# Antibody changes against cold shock-like protein CspA, in questions and answers

The target is cold shock-like protein CspA. The binder is an antibody Fv, with H: marking its heavy chain and L: its light chain; residues without a prefix belong to the target. Numbering runs sequentially along each chain.

Target sequence: MATNIVGKVKWYNSTKNFGFIEQDNGGKDVFVHKSAIEAAGLHSLKERQEVIFDIEEKQGKAYAINLRVK

Starting design: VH: EVQLVESGGGLVQPGGSLRLSCAASGYTFTSYYINWVRQAPGKGLEWVGWINTDTGSTTYAADFKRRFTFSLDTSKSTAYLQMNSLRAEDTAVYYCAKEASKTSYEEEFLDVWGQGTLVTVSS VL: DIQMTQSPSSLSASVGDRVTITCSASQDIFAFLNWYQQKPGKAPKVLIYFASSLQSGVPSRFSGSGSGTDFTLTISSLQPEDFATYYCQQTNRTPWTFGQGTKVEIK

The two are predicted to dock like this:
């Protein structure tokens, strides 16, 4: 499991409750769900907002967990 | 022109083995995953799995994990599907297909397909 | 595994008709839903990806909508070349799964 990854929010859709983060290291996009945002004490994410997170890989998809604002 | 060509299909007896090839051209082979999808006669599409052409990492649907193995020869821009312990229900057209994007989940679809190769498992 | 159910399994339509095909997922797949067209003896061809994005070179009479569990493919005015079988596919979780297909036939 990759930890303390730095990235920027590609986009987040608050109606659909998900979005994507681009990793600063040039890796594959990371899926972010409303639940990770709420766990971080946030209501939403803004395009290009810098974040730190860990990556959980599950069934072919990379998920952001332990999200926090940089 | 981006192109994928499957070969190696044919008639095989139950319990037999067969290796399919998927030759790629017109793009950088190692930049995009190759997926295998099969279709039994008159039936729908079934995902077999994929291979990361850069790292060689594989994922299989559960029914195939023990009997099917993906591999690569990057010097030939070719992916392989080794099928072992074949059963009658494995009779299908087997397609290889290229994913459209290396990094974007918004573009996670199969944009180029081969024409397929028929595998018939019959005694 | 995520099951994808298409409706109807087949339909008959005339050139110029508006055709609607639905696809339901057994769990939330967000927007990870593609639509493919397949003609007899040919490989599938992608029409729509990420629920609603139109693939390059695909006519604008094709459109996709939906998110979550319920998705729709619409052909606004059916053309002779559109008689084919249509498949939805989810890519939210492996194994990737397809709907059973919807055959669109000439009336």

Every structure and every outcome here is computed, with effects read from a structure prediction model's interface score, and none has been confirmed by experiment.

## H:Tyr105Trp

Q: The starting design serves as the first reference. Its H:Tyr105 sits in the third heavy-chain loop. What does the larger aromatic Trp do there?

A: H:Tyr105Trp is expected to be a much weaker binder, so the reference stays as it is. In the reference, H:Tyr105 lies against the target's Phe20, Lys28, Asp29 and Lys61, and its side chain hydrogen-bonds to the backbone of Ala62. The model finds no reliable placement for the Trp. Its extra bulk may be hard to fit in a spot already bordered by so many residues.

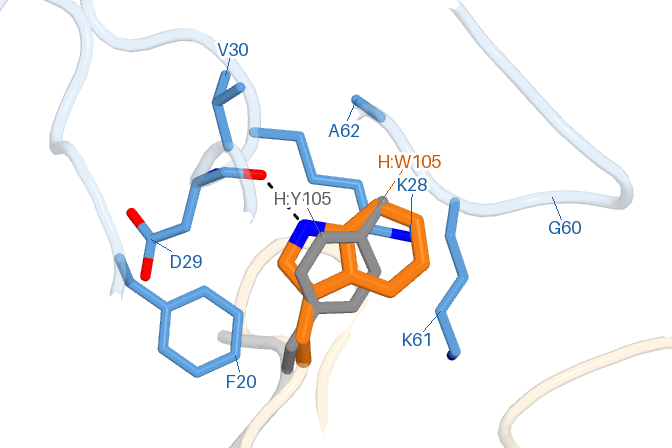
Close-up of H:Tyr105Trp, with the old side chain in gray, the new one in orange and target residues including Phe20, Lys28, Asp29 and Lys61 in blue. These views use one predicted model apiece and draw its polar contacts as dashes; a bond that most other predictions lack is treated as absent in the text.

## L:Phe50Val

Q: L:Phe50, in the second light-chain loop, faces a cluster of aromatic residues on the target. How does the smaller, non-aromatic Val fare?

A: This change is a far poorer predicted binder, and the reference is kept. L:Phe50 rests on Trp11, Phe18 and Phe20, an aromatic surface on the target's strands. Val is also greasy, but it is smaller and has no ring, so it probably covers less of that surface. The model gives it no dependable position, so its own contacts cannot be read.

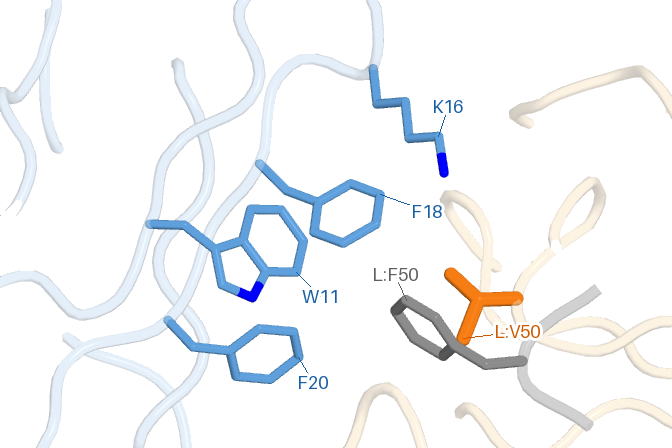
Close-up of L:Phe50Val, with the target's Trp11, Lys16, Phe18 and Phe20 drawn.

## H:Tyr105Phe

Q: Phe keeps the ring of H:Tyr105 and removes only the hydroxyl. What is that hydroxyl worth?

A: H:Tyr105Phe is strongly disfavored by the calculation, and the reference does not move. Without a hydroxyl, Phe cannot make the side-chain hydrogen bond to the backbone of Ala62. That loss may contribute, but one missing bond seems a thin explanation for so large a drop. The new side chain is not placed with confidence, so the contacts settle nothing further.

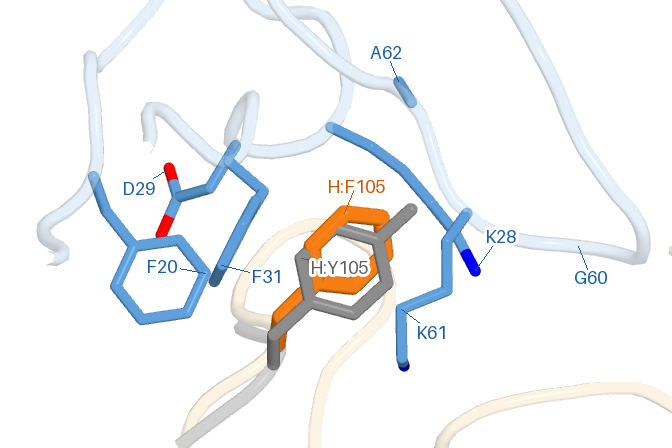
Close-up of H:Tyr105Phe, with target residues including Phe20, Lys28, Asp29, Lys61 and Ala62 drawn.

## H:Lys102Glu with L:Phe30Val

Q: Two changes come together here. H:Lys102Glu reverses a charge in the third heavy-chain loop, and L:Phe30Val trims an aromatic ring in the first light-chain loop. What is their joint effect?

A: Predicted binding is much weaker for the pair, which leaves the reference unchanged. H:Lys102 has only slight contact with the target's Lys28, whereas L:Phe30 is well engaged with Phe18, Phe31 and His33. Losing the ring of L:Phe30 is a plausible cause, but the round cannot separate the two changes, and neither new side chain has a trustworthy position.

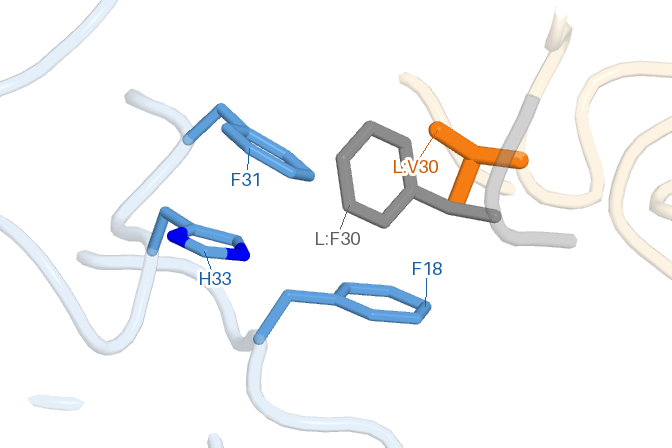
Close-up of L:Phe30Val, with the target's Phe18, Phe31 and His33 drawn.

## L:Phe32Asp

Q: L:Phe32, also in the first light-chain loop, sits among Phe20, Phe31 and Lys61 of the target. What follows when it becomes a negatively charged Asp?

A: The change is far inferior by the score, and the reference holds. L:Phe32 packs against all three of those target residues. An Asp could in principle attract Lys61, but it is small and charged, and it is likely a poor partner for the two Phe rings. The model does not settle on a position for it.

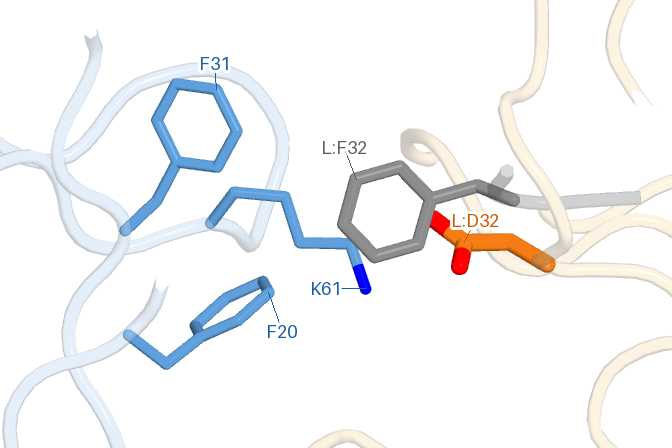
Close-up of L:Phe32Asp, with the target's Phe20, Phe31 and Lys61 drawn.

## L:Phe32Leu

Q: Suppose the same position stays greasy but gives up its ring. Is Leu an adequate stand-in for L:Phe32?

A: L:Phe32Leu is a poorer predicted binder, so the reference remains. Here the new side chain can be followed: Leu makes only light contact with Phe20 and Lys61, and the packing on Phe31 is gone. The likely reason is shape, since Leu lacks the broad, flat ring that Phe offers to this part of the target.

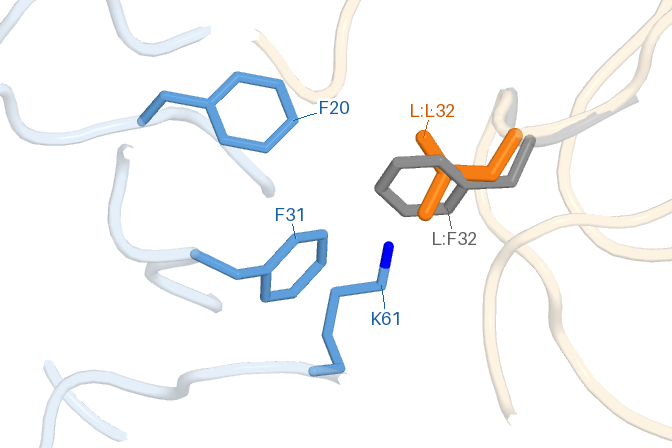
Close-up of L:Phe32Leu, with the target's Phe20, Phe31 and Lys61 drawn.

## L:Thr94Ser

Q: L:Thr94 belongs to the third light-chain loop and meets the target's Gln59. Ser keeps the hydroxyl and drops a methyl group. Does so small a change register?

A: It does: the calculation disfavors L:Thr94Ser by a wide margin, and the reference stands. L:Thr94 packs on Gln59, pairs with it backbone to backbone, and adds a side-chain hydrogen bond to its backbone. Ser could still form hydrogen bonds, so the lost methyl is the only clear difference. The contacts do not explain why it should matter so much, and the Ser is not confidently placed.

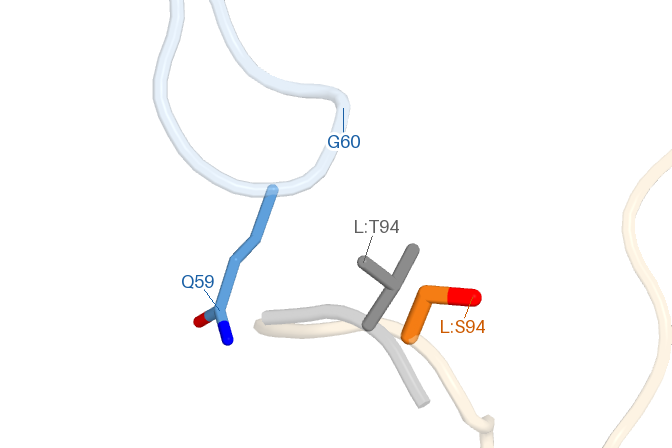
Close-up of L:Thr94Ser, with the target's Gln59 and Gly60 drawn.

## L:Asn92Gln

Q: L:Asn92, in the same loop, only grazes Gln59, Lys61 and Tyr63. Gln has the same amide on a longer arm. Does the extra reach help?

A: L:Asn92Gln is expected to bind about as well as the reference, which is therefore retained. The longer side chain gains a hydrogen bond to the target's Tyr63. That contact brings no visible benefit, perhaps because a polar group at a surface gives up water to make a new bond.

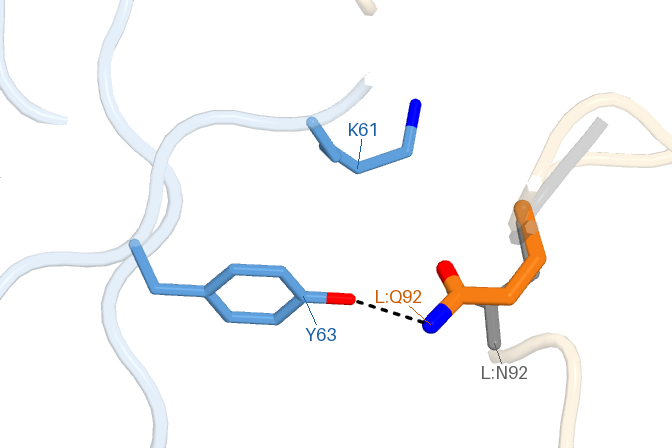
Close-up of L:Asn92Gln, with the target's Lys61 and Tyr63 drawn.

## H:Glu106Arg

Q: H:Glu106, in the third heavy-chain loop, is negatively charged and sits beside the target's Lys10. What happens when its charge is reversed?

A: H:Glu106Arg is a far weaker predicted binder, and the reference is unaltered. The Glu forms a salt bridge with Lys10, hydrogen-bonds to Trp11 and packs on Trp11 and Phe20, despite having the like-charged Asp29 nearby. Arg cannot form that salt bridge and would probably repel Lys10. Its position is not predicted reliably.

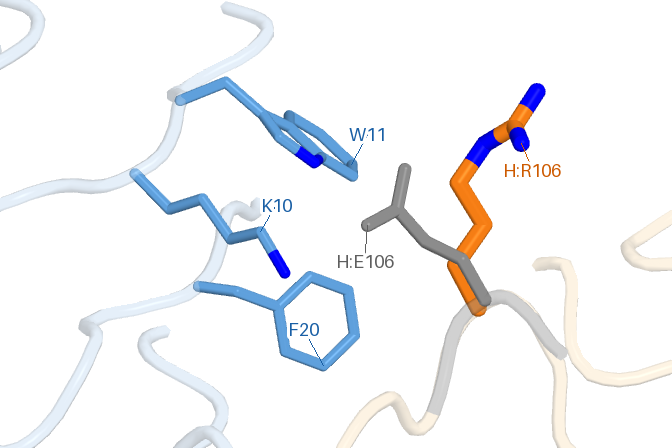
Close-up of H:Glu106Arg, with the target's Lys10, Trp11 and Phe20 drawn.

## H:Thr103Lys with L:Phe32Tyr

Q: This round pairs H:Thr103Lys, in the third heavy-chain loop, with L:Phe32Tyr, which adds a hydroxyl to an aromatic ring. How does the combination do?

A: The pair is expected to be a much weaker binder, so the reference carries on. H:Thr103 packs on the target's Lys28 and pairs with Asp29 backbone to backbone, while L:Phe32 packs on Phe20, Phe31 and Lys61. A new Lys facing Lys28 could bring repulsion, and a hydroxyl might sit badly among greasy rings. The round does not show which matters, and the model commits to neither new side chain.

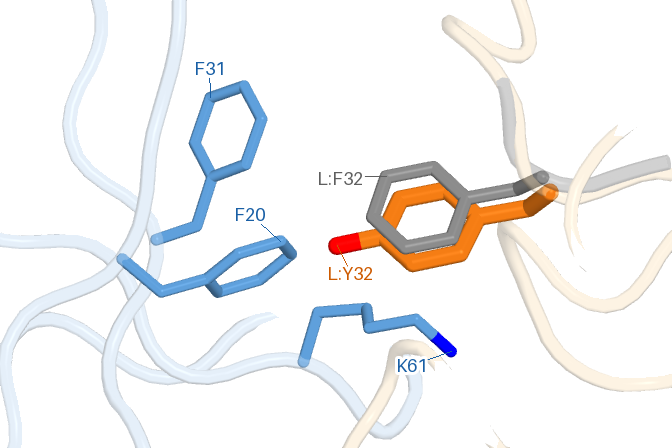
Close-up of L:Phe32Tyr, with the target's Phe20, Phe31 and Lys61 drawn.

## L:Thr91Asp

Q: L:Thr91 touches the target through its backbone, which hydrogen-bonds to Lys61. Can an Asp take its place?

A: By the score, L:Thr91Asp is far inferior, and the reference persists. The listed contact comes from the backbone, so the side chain has no recorded role of its own, and a negative charge near Lys61 might even have seemed welcome. The contacts do not explain the loss, and the Asp has no confident placement.

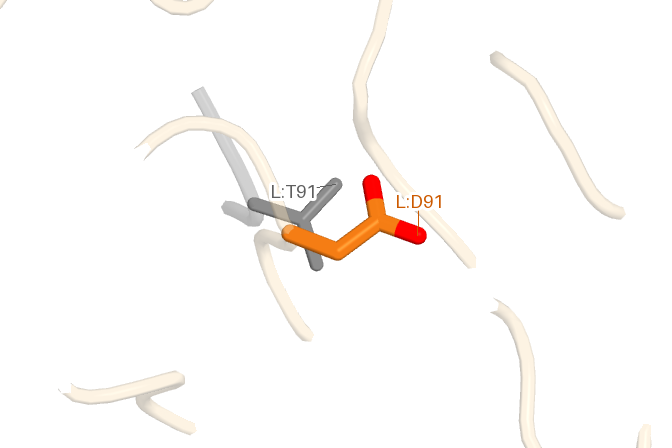
Close-up of L:Thr91Asp, with no target residue close enough to be drawn.

## L:Arg93Leu

Q: L:Arg93 hydrogen-bonds to the target's Gln59 and packs on it, but it also lies near the positively charged Lys58. What does an uncharged Leu do instead?

A: L:Arg93Leu is a better predicted binder and becomes the new reference. Leu keeps the packing on Gln59 but gives up the hydrogen bond. Nearby, the backbone of L:Thr94 gains a hydrogen bond to Gln59, while that of L:Thr91 loses its bond to Lys61. Relief from the like charge of Lys58 is a reasonable explanation for the gain.

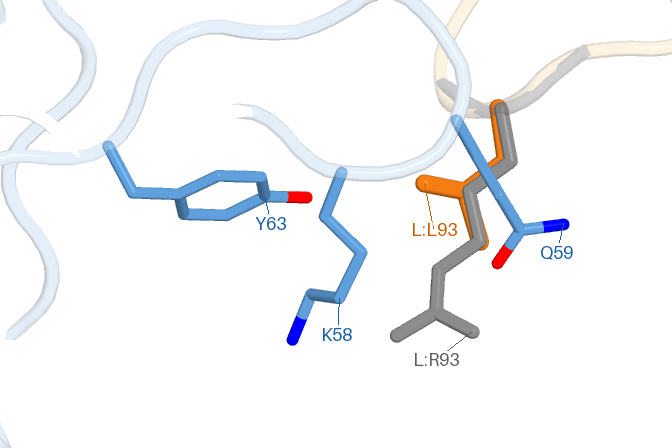
Close-up of L:Arg93Leu, with the target's Lys58, Gln59 and Tyr63 drawn.

## H:Glu106Val

Q: With L:Leu93 now in the reference, H:Glu106 is replaced by Val, which is uncharged and greasy. Can Val serve beside Lys10, Trp11 and Phe20?

A: Predicted binding is far weaker, and the reference with L:Leu93 is kept. Val might suit Trp11 and Phe20, but it can form neither the salt bridge with Lys10 nor the hydrogen bond to Trp11. Losing those polar contacts probably costs more than removing the like charge near Asp29 returns. The Val itself is not placed with certainty.

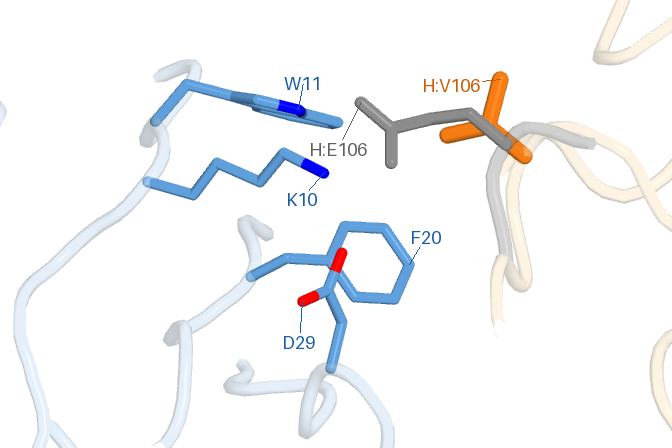
Close-up of H:Glu106Val, with the target's Lys10, Trp11, Phe20 and Asp29 drawn.

## H:Glu106Ala

Q: Ala cuts the same side chain back to a single methyl group. What remains of the contact?

A: The calculation strongly disfavors H:Glu106Ala, leaving the reference in place. Ala has neither the charge to pair with Lys10 nor the length to cover Trp11 and Phe20, which likely accounts for much of the loss. Once more the model offers no firm position for the replacement.

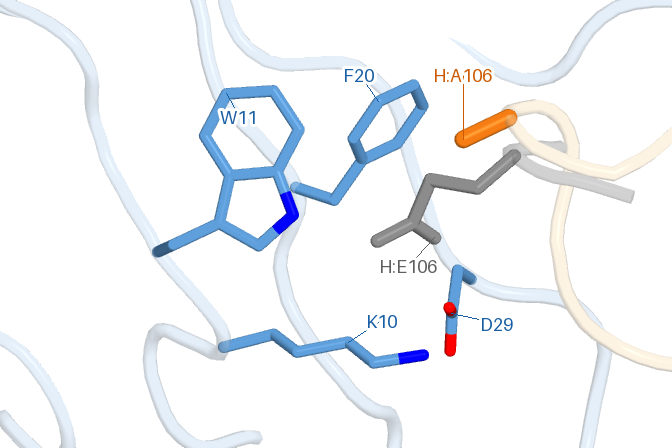
Close-up of H:Glu106Ala, with the target's Lys10, Trp11, Phe20 and Asp29 drawn.

## L:Asn92Phe

Q: L:Asn92 is still only lightly engaged, near Gln59 and Lys61. What does a large aromatic side chain do at this position?

A: L:Asn92Phe is expected to be a much stronger binder, and it becomes the new reference, on top of L:Leu93. The Phe packs on the target's Phe31 and Lys61, and its backbone hydrogen-bonds to Lys61. The backbone of L:Thr91 also regains its bond to Lys61. A broad ring probably covers this surface better than the small polar Asn did.

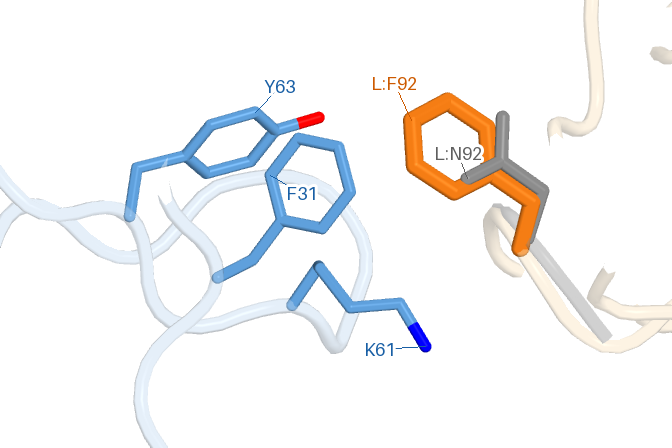
Close-up of L:Asn92Phe, with the target's Phe31, Lys61 and Tyr63 drawn.

## H:Trp50Arg with H:Tyr105Phe

Q: H:Trp50Arg, in the second heavy-chain loop, is now combined with H:Tyr105Phe. How does the pair compare with the improved reference?

A: The pair is inferior by the score, so the reference stays. H:Trp50 packs on the target's Gly60; the Arg loses that contact and comes close to the like-charged Lys28. H:Phe105 is placed this time, against Phe20, Lys28, Asp29, Val30 and Lys61, but without the hydrogen bond to Ala62. Either change could be responsible.

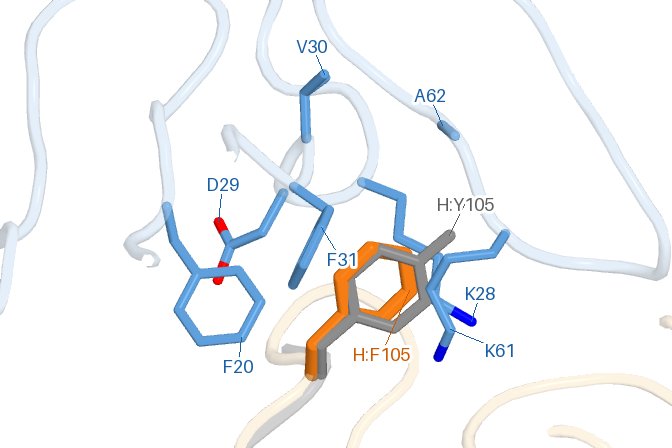
Close-up of H:Tyr105Phe, with target residues including Phe20, Lys28, Asp29, Val30 and Lys61 drawn.

## H:Tyr105Trp with L:Thr91Trp

Q: Here H:Tyr105Trp returns alongside L:Thr91Trp, putting a large ring on each chain. What is the result?

A: The double change is a far poorer predicted binder, and the reference is untouched. Neither Trp has a believable position. Bulk may be the problem, and H:Tyr105Trp fared just as badly alone in the starting design, but this round cannot show what L:Thr91Trp adds.

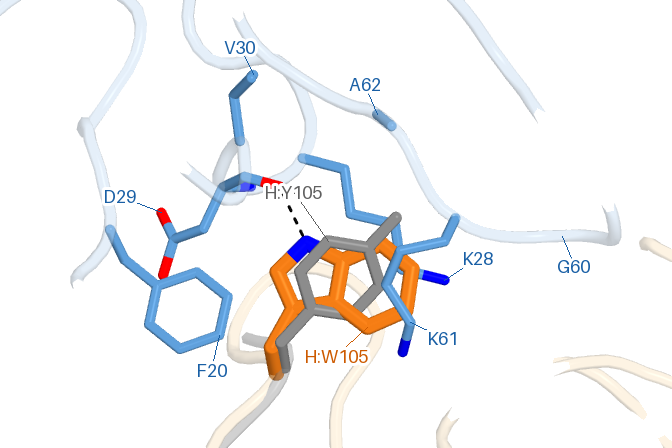
Close-up of H:Tyr105Trp, with target residues including Phe20, Lys28, Asp29, Val30 and Lys61 drawn.

## H:Tyr105Leu with L:Ala31Leu

Q: The last round joins H:Tyr105Leu with L:Ala31Leu, in the first light-chain loop, so both positions carry a mid-sized greasy side chain. What does the pair do?

A: Predicted binding is stronger, and the pair joins the reference. H:Leu105 packs on Phe20, Asp29 and Val30, and its backbone hydrogen-bonds to Asp29, although the side-chain bond to Ala62 is gone. L:Ala31 had only grazed Phe18; L:Leu31 packs on both Phe18 and Lys16. H:Glu106 is also no longer close to Asp29. Greater greasy contact may help, but the credit cannot be divided between the two changes.

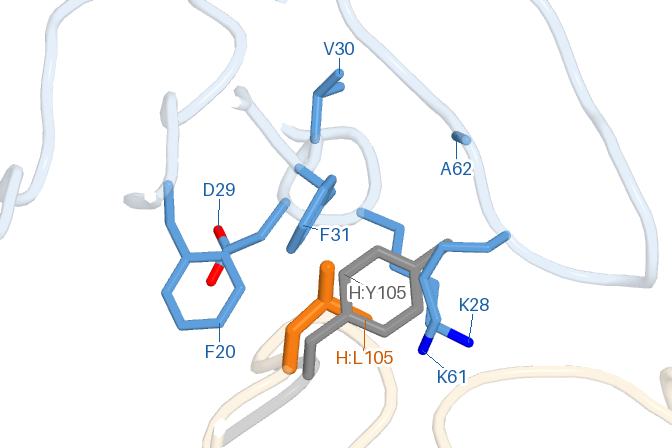
Close-up of H:Tyr105Leu, with target residues including Phe20, Lys28, Asp29 and Val30 drawn.

## The best design

The overall best carries L:Arg93Leu, L:Asn92Phe, H:Tyr105Leu and L:Ala31Leu, and is expected to be a much stronger binder than the starting design.

Final design: VH: EVQLVESGGGLVQPGGSLRLSCAASGYTFTSYYINWVRQAPGKGLEWVGWINTDTGSTTYAADFKRRFTFSLDTSKSTAYLQMNSLRAEDTAVYYCAKEASKTSLEEEFLDVWGQGTLVTVSS VL: DIQMTQSPSSLSASVGDRVTITCSASQDIFLFLNWYQQKPGKAPKVLIYFASSLQSGVPSRFSGSGSGTDFTLTISSLQPEDFATYYCQQTFLTPWTFGQGTKVEIK

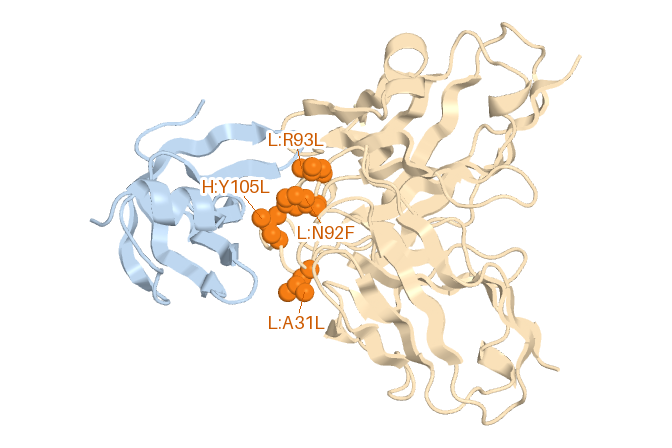
The whole final complex, with the target in pale blue, the binder in pale orange and the side chains that differ from the start as orange spheres.

## What this target wants from a binder

The predictions favor a light chain that lays greasy, mostly aromatic side chains over the target's exposed rings. L:Phe50 covers Trp11, Phe18 and Phe20, and Val is a poor substitute. L:Phe32 meets Phe20, Phe31 and Lys61; Leu is worse and Asp far worse, while Tyr was tried only alongside another change. L:Phe30 probably deserves keeping too, though its one test was also shared. At L:92, Phe is strongly favored, while Gln gains nothing over Asn.

Charge needs matching to the target's many lysines. H:Glu106 pairs with Lys10, and Arg, Val and Ala all fail in its place. H:Glu108 forms a salt bridge with Lys61, and in the final model with Lys28 as well, though it was never varied. Positive charge near Lys58 is best avoided: Leu is preferred to Arg at L:93.

Around Gln59 and Lys61, the third light-chain loop relies largely on backbone hydrogen bonds. L:Thr94 is best left alone, since even Ser is much worse, and Asp is a poor choice at L:91, for reasons the contacts leave open.

H:105 calls for the most caution. Trp and Phe each do badly alone in the starting design, yet Leu appears in the best design, where it arrived with L:Leu31. The hydrogen bond to Ala62 is therefore not indispensable, but whether Leu would succeed without its partner remains untested.